Designing a nanobody against a gene transfer agent family protein

The target is a gene transfer agent family protein: MSASLRAEIVLEWGDGEYAFALRGKEIEELEHICGKVGIGAIYQRVMLGVWFWGDIYNTVRLGLIGGGMGAVEAKRLTDMYIGREKPAVLVTGPNNPETVAKAILNAAFHGVGDIDTGEPKAGENPATE

The starting nanobody, numbered sequentially along its chain, is: EVQLVESGGGLVQPGGSLTLSCAASGSTSGKPFMAWYRQAPGKKRELVAGIYLSGIADYMDSVKGRFTISRDNAKNSVYLQMNSLRAEDTAVYYCTAESYDATLDIMKEYWGQGTLVTVSS

The predicted pose of the binder on its target:
């Protein structure tokens, strides 16, 4: 099995470490729930920082599902940690929701390469937009 | 505004089966995510099963293999087939639906009034 060919990334977020991926099914759901817009437009508005809250929430939620988590637990975690049940800081701190959503989308679009399995490397992140 | 109406609750023996139905009205768009929650007396409400518009579905651990969620997108309806029912499945079951509100740029979660399922020997 080759991890370097997958659009899967492992990140700390919320209360633990989780696998995230967007497969065709998750991409279709994301397009629909984000206002029936194409994944390219979602990618661009997330990377440009002009996203809707639902873009971040649903990218993380569907990313968990694509990474192997069941939809019930994915909803529980994202409701808890991305501001639906409790206030959440979205863009500050390590592995904040925006950073996680960007990483998930970058993995789906570009694959897991220079940020795949080790510690993040400053200045070598291929997701530098 | 979205309105959800549940039906199909009732009294059933352990080992029996029951089908819950929920119809969504008020919005013409398909609901991206529809789900069933339940709440037993004195317990916290829990997410039992959920299903996306695409058919991606999942269940809480204690009902896997016994319950099946399905949806009819043309009718904006969701169903919960409950088999091999146990006393611990006794609860009020609530239908929910998520709907994107483009005016407020938020996802809203709507709840039905609930339908009682009693599993009693």
């Amino acid at each position: 099995m080759s991890a370097s060919l997958r659009a899967e990334i492992v990140l700390e977020w919320g209360d633990g470490e989780y696998a995230f991926a967007l497969r065709g099914k998750e991409i279709e759901e994301l397009e629909h729930i984000c206002g029936k817009v194409g994944i390219g437009a979602i990618y661009q508005r997330v990377m440009l920082g002009v996203w809707f809250w639902g873009d971040i929430y649903n990218t993380v939620r569907l990313g968990l599902i694509g990474g192997g988590m069941g939809a019930v637990e994915a909803k529980r975690l994202t409701d808890m940690y991305i501001g639906r049940e409790k206030p959440a800081v979205l863009v500050t701190g390590p592995n904040n929701p925006e950073t996680v959503a960007k990483a998930i989308l970058n993995a789906a679009f570009h694959g897991v390469g220079d940020i795949d399995t080790g510690e993040p490397k400053a200045g070598e992140n291929p997701a530098t937009e | 505004e979205v309105q959800l109406v549940e039906s199909g609750g009732g009294l059933v023996q352990p080992g029996g089966s029951l089908t819950l139905s929920c119809a969504a009205s008020g919005s013409t768009s398909g609901k991206p995510f529809m789900a069933w929650y339940r709440q037993a007396p004195g317990k916290k409400r829990e997410l039992v099963a959920g299903i996306y518009l695409s058919g991606i579905a999942d269940y809480m651990d204690s009902v896997k293999g016994r319950f099946t969620i399905s949806r009819d997108n043309a009718k904006n309806s969701v169903y919960l087939q409950m088999n091999s029912l146990r006393a611990e499945d006794t609860a009020v079951y609530y239908c929910t639906a998520e709907s994107y509100d483009a005016t407020l740029d938020i996802m809203k979660e709507y709840w039905g009034q609930g339908t009682l399922v009693t599993v009693s020997s």

All structures and effects on binding described here are computational estimates that have not been tested by experiment.

What happens when the binder's CDR1 takes the mutation Phe33 to Ile? The candidate ranks far lower than its parent, the starting design. Phe33 lies against target Lys75, whereas Ile33 yields no reliable model of the complex. A broad ring may cover the lysine's hydrocarbon stem in a way that a smaller, branched side chain cannot.

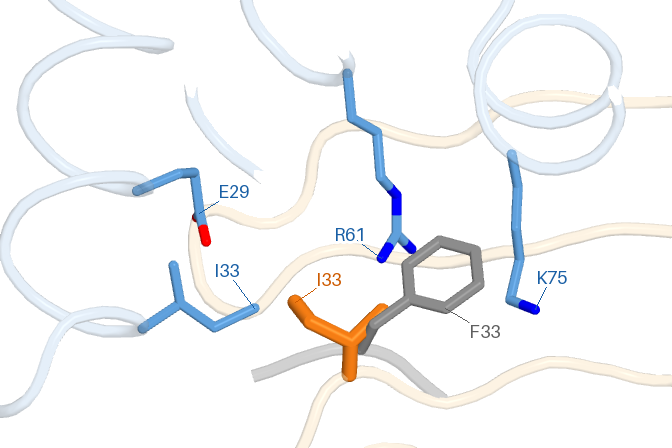
Phe33 to Ile, overlaid on the parent's pose, with the old side chain gray, the new one orange and target Glu29, Ile33, Arg61 and Lys75 blue. Here and below, any dashes link polar atoms that lie close in one sampled model; only those that persist from model to model count as bonds in the text.

How does Phe33 to Glu fare? It underperforms badly in silico. Although glutamate could in principle pair with target Lys75, the binder can no longer be placed with confidence. Both replacements suggest that the aromatic ring matters, and Phe33 stays.

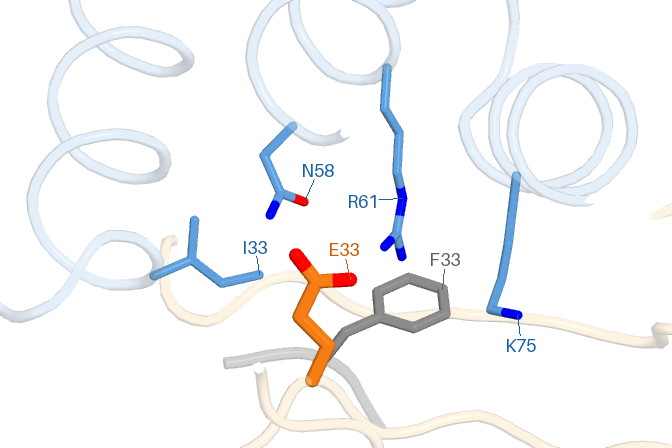
Phe33 to Glu, overlaid on the parent's pose near target Ile33, Asn58, Arg61 and Lys75.

What about Glu109 to Arg in CDR3? This candidate ranks far lower. Glu109 forms a salt bridge with target Lys75, and arginine leaves the binding mode uncertain. The charge reversal probably turns attraction into repulsion.

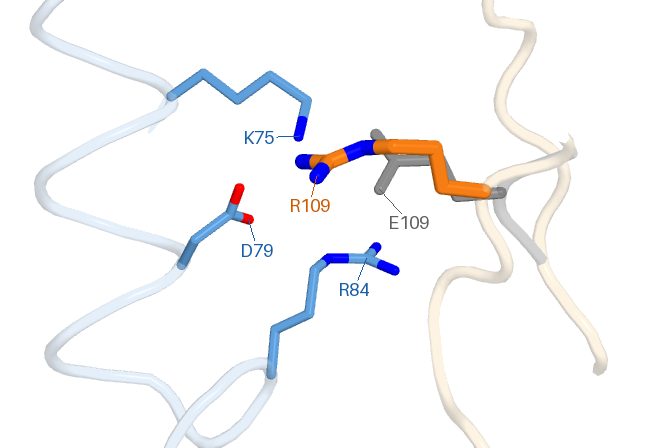
Glu109 to Arg, overlaid on the parent's pose near target Lys75, Asp79 and Arg84.

Where does Lys31 to Ile, in CDR1, rank? It ranks far higher and becomes the parent. Neither side chain touches the target consistently, so direct contacts do not explain the gain. Elsewhere, the backbone of binder Ser29 gains a hydrogen bond to target Lys36, and binder Met107 meets target Trp53. The mutation may act indirectly, by changing how the loop sits.

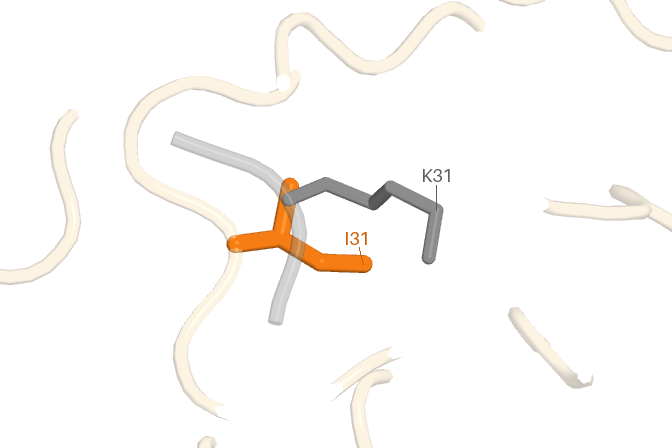
Lys31 to Ile, with no target residue close enough to draw.

What does Ile56 to Tyr do in CDR2? The ranking hardly moves, so Ile56 stays. Isoleucine rests against target Lys25, while tyrosine reaches target Ile65 and Ala71 and hydrogen bonds to the Ala71 backbone. One set of contacts appears to compensate for the other.

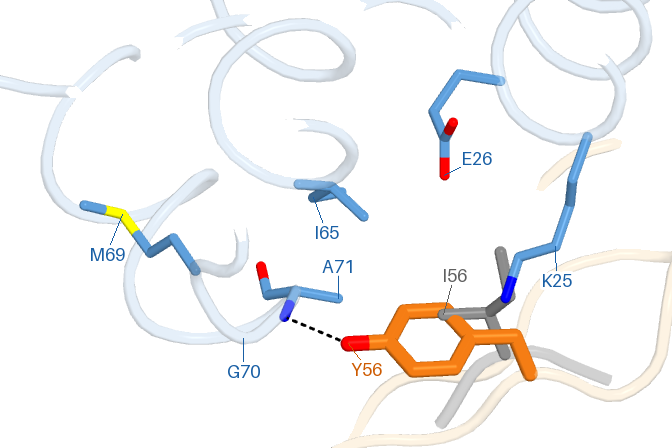
Ile56 to Tyr near target Lys25, Ile65 and Ala71.

And Ile56 to Glu? It falls far below the parent. Despite the positive charge on target Lys25, which isoleucine touches, no dependable complex emerges. The useful contact may be with the lysine's nonpolar stem, which glutamate would suit poorly.

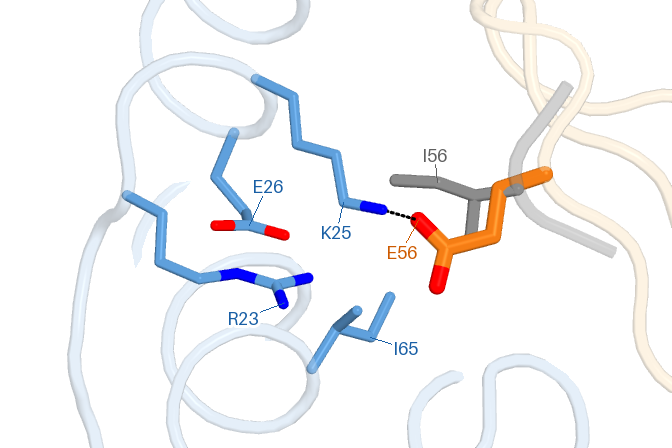
Ile56 to Glu near target Arg23, Lys25, Glu26 and Ile65.

What follows from Asp58 to Tyr, also in CDR2? The candidate underperforms heavily in silico. Asp58 nestles against target Gly70, Ala71 and Val72, hydrogen bonding to the backbone of Ala71 and Val72, while tyrosine gives no convincing placement. A helix begins here, and its exposed backbone amides probably suit a compact carboxylate better than a bulky ring.

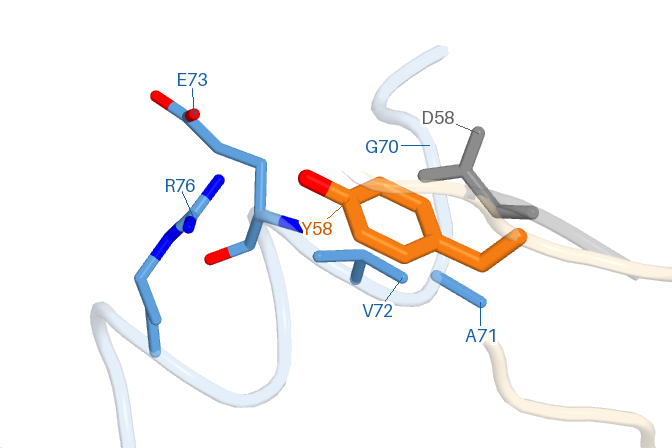
Asp58 to Tyr, overlaid on the parent's pose near target Gly70, Ala71 and Val72.

How does Ser29 to Glu in CDR1 compare? It ranks level with the parent and is not kept. The backbone hydrogen bond to target Lys36 persists, and serine's side-chain hydrogen bond gives way to a salt bridge. That pairing may add little because water competes for both charges.

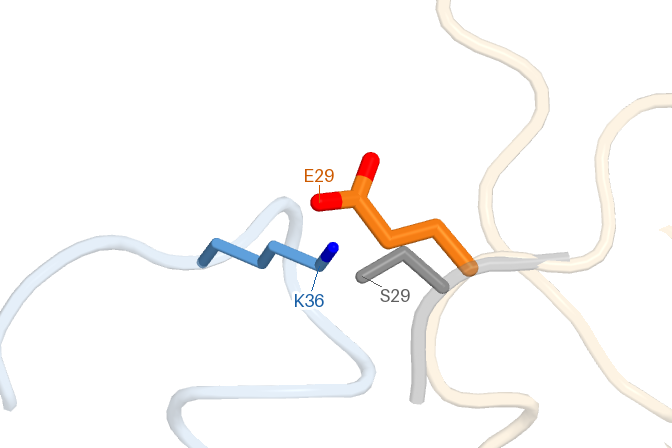
Ser29 to Glu beside target Lys36.

What if the mutation is Ser29 to Phe? The ranking is again about the same, and serine stays. The ring leans on target Lys36 in place of the hydrogen bonds, suggesting that those bonds are replaceable.

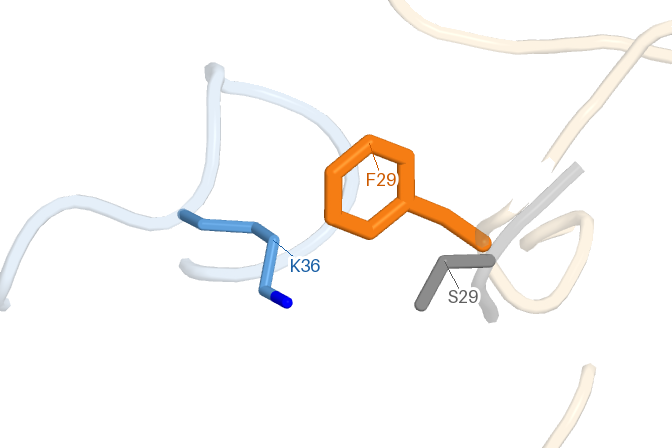
Ser29 to Phe beside target Lys36.

What is the effect of Tyr52 to Phe in CDR2? The candidate roughly ties with the parent, which keeps its tyrosine. Both rings contact target Glu29, Leu62 and Ile65, but phenylalanine rests against target Arg61 instead of hydrogen bonding to it. Binder Tyr37 also loses its hydrogen bond to target Lys75, and binder Met107 its contact with target Trp53. The ring seems to matter more than the hydroxyl.

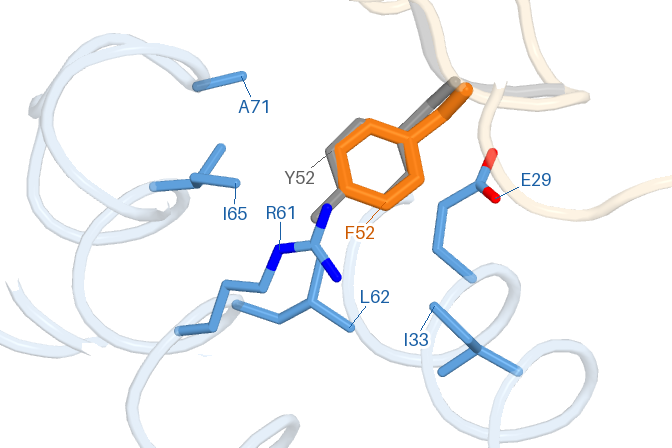
Tyr52 to Phe among target Glu29, Arg61, Leu62 and Ile65.

Where does Ser29 to Trp land? It performs much like the parent in silico and is set aside. Tryptophan trades serine's hydrogen bonds for packing against target His32 and Lys36. With small, acidic and aromatic residues all ranking alike, this position looks permissive.

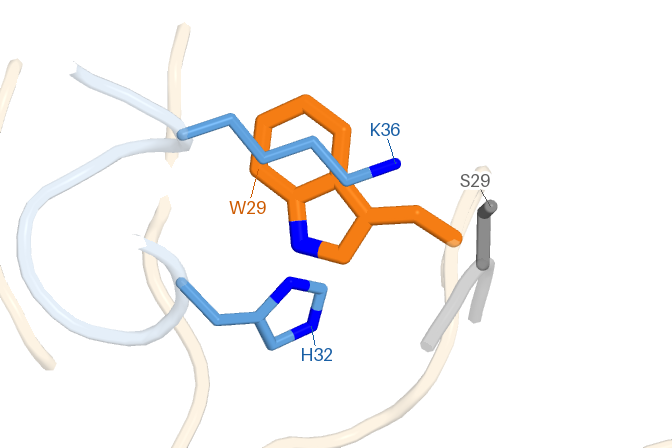
Ser29 to Trp beside target His32 and Lys36.

What comes of Ile56 to Lys? It ranks far lower. The contact shifts from target Lys25 to target Ile65, and binder Ser29 loses its hydrogen bonds to target Lys36. Since glutamate also fares badly, this partly nonpolar site seems to disfavor charge of either sign.

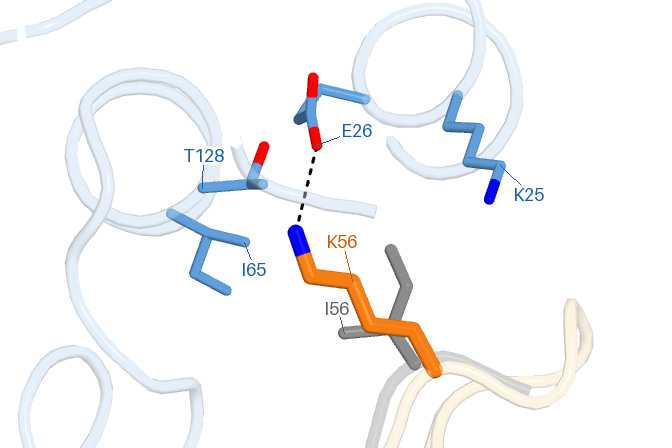
Ile56 to Lys near target Lys25, Glu26 and Ile65.

How does Leu53 to His in CDR2 perform? Its rank is essentially unchanged, so leucine remains. Either side chain sits against target His32, which suggests that this contact tolerates some variation in shape and polarity.

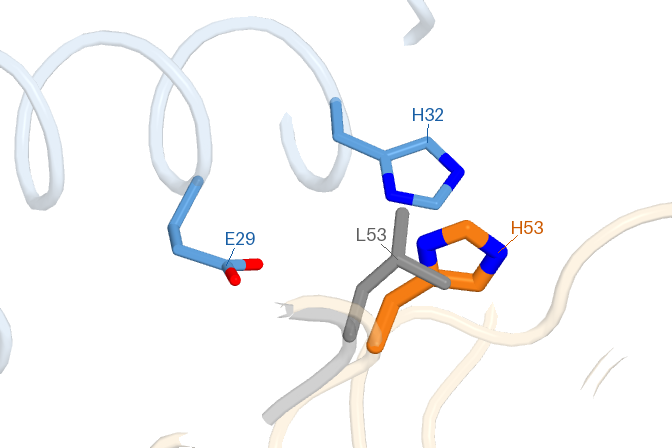
Leu53 to His beside target Glu29 and His32.

What happens with Asp58 to Asn? The candidate drops far below the parent. Asparagine is nearly the size of aspartate, yet the arrangement against target Gly70, Ala71 and Val72 gives way to an uncertain complex. Taken with the tyrosine result, this points to a need for negative charge, which complements the partially positive start of a helix.

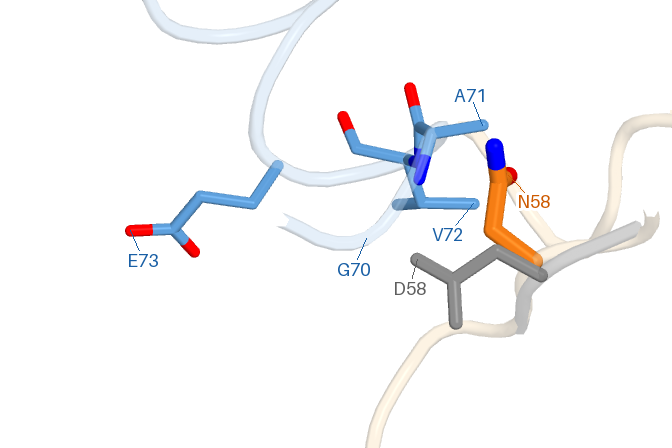
Asp58 to Asn, overlaid on the parent's pose near target Gly70, Ala71, Val72 and Glu73.

What about Ile56 to His? It underperforms in silico, though less severely than the charged replacements. Histidine only grazes target Lys25 and Ile65, even as binder Tyr52 gains contact with target Ala71. Position 56 appears to need the fuller nonpolar contact that isoleucine or tyrosine supplies.

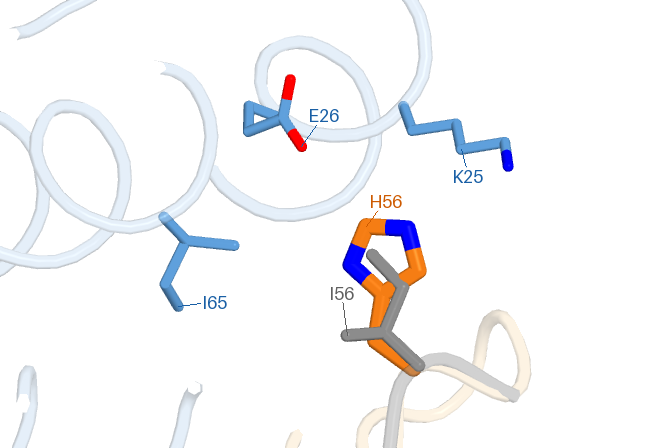
Ile56 to His near target Lys25, Glu26 and Ile65.

How does Pro32 to Phe in CDR1 fare? It outperforms the parent in silico and is carried forward. Proline touches target His32 and Ile33, while phenylalanine keeps only Ile33, which binder Tyr100 now also meets. Binder Glu98 settles against target Lys75 but comes near the like-charged target Asp79, and the hydrogen bonds from binder Ser29 and Tyr37 disappear. Better coverage of the target's hydrophobic Ile33 may outweigh these costs.

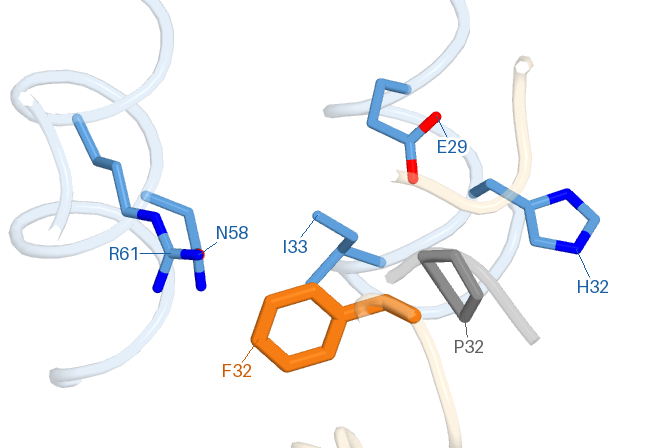
Pro32 to Phe near target Glu29, His32, Ile33, Asn58 and Arg61.

What does Phe32 to Met do? It ranks lower, so phenylalanine stays. Both residues touch target Ile33, leaving the difference unexplained by contacts alone. A rigid ring may fill the space better than a flexible chain.

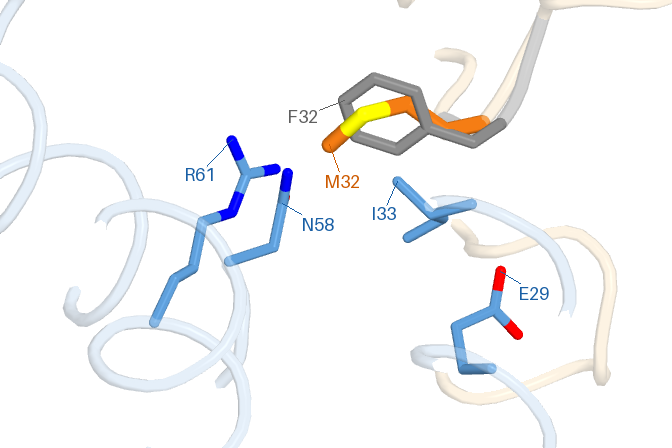
Phe32 to Met near target Glu29, Ile33, Asn58 and Arg61.

The best design overall carries Lys31 to Ile and Pro32 to Phe, ranks far higher than the start and has a confidently predicted interface. Its sequence is: EVQLVESGGGLVQPGGSLTLSCAASGSTSGIFFMAWYRQAPGKKRELVAGIYLSGIADYMDSVKGRFTISRDNAKNSVYLQMNSLRAEDTAVYYCTAESYDATLDIMKEYWGQGTLVTVSS

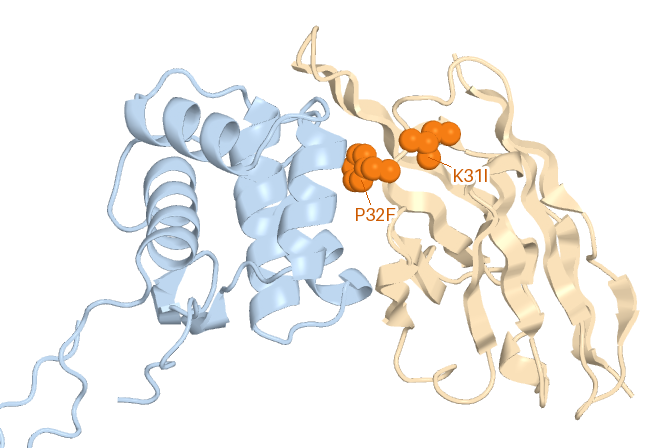
The final complex, with the target pale blue, the binder pale orange and the side chains from Lys31 to Ile and Pro32 to Phe as orange spheres.

Against this target, the predictions favor acidic side chains in specific places. Binder Asp58 meets the helix backbone at target Ala71 and Val72, and binder Glu109 pairs with target Lys75. Binder Glu98 bridges to target Arg61, Lys75 and Arg84, although no candidate tests its importance. The same caution applies to binder Asp105 and Met107, which sit around target Trp53.

The predictions also favor phenylalanine at binder positions 32 and 33, against target Ile33 and Lys75 respectively. They accept either Tyr or Phe at binder position 52, prefer Ile or Tyr at 56, and prefer Ile to Lys at 31 despite its lack of steady contact. Binder positions 29 and 53 tolerate the replacements tried. For predicted binding, the changes to avoid are removing the ring at 32 or 33, giving up the negative charge at 58, reversing it at 109, and placing histidine or a charged side chain at 56.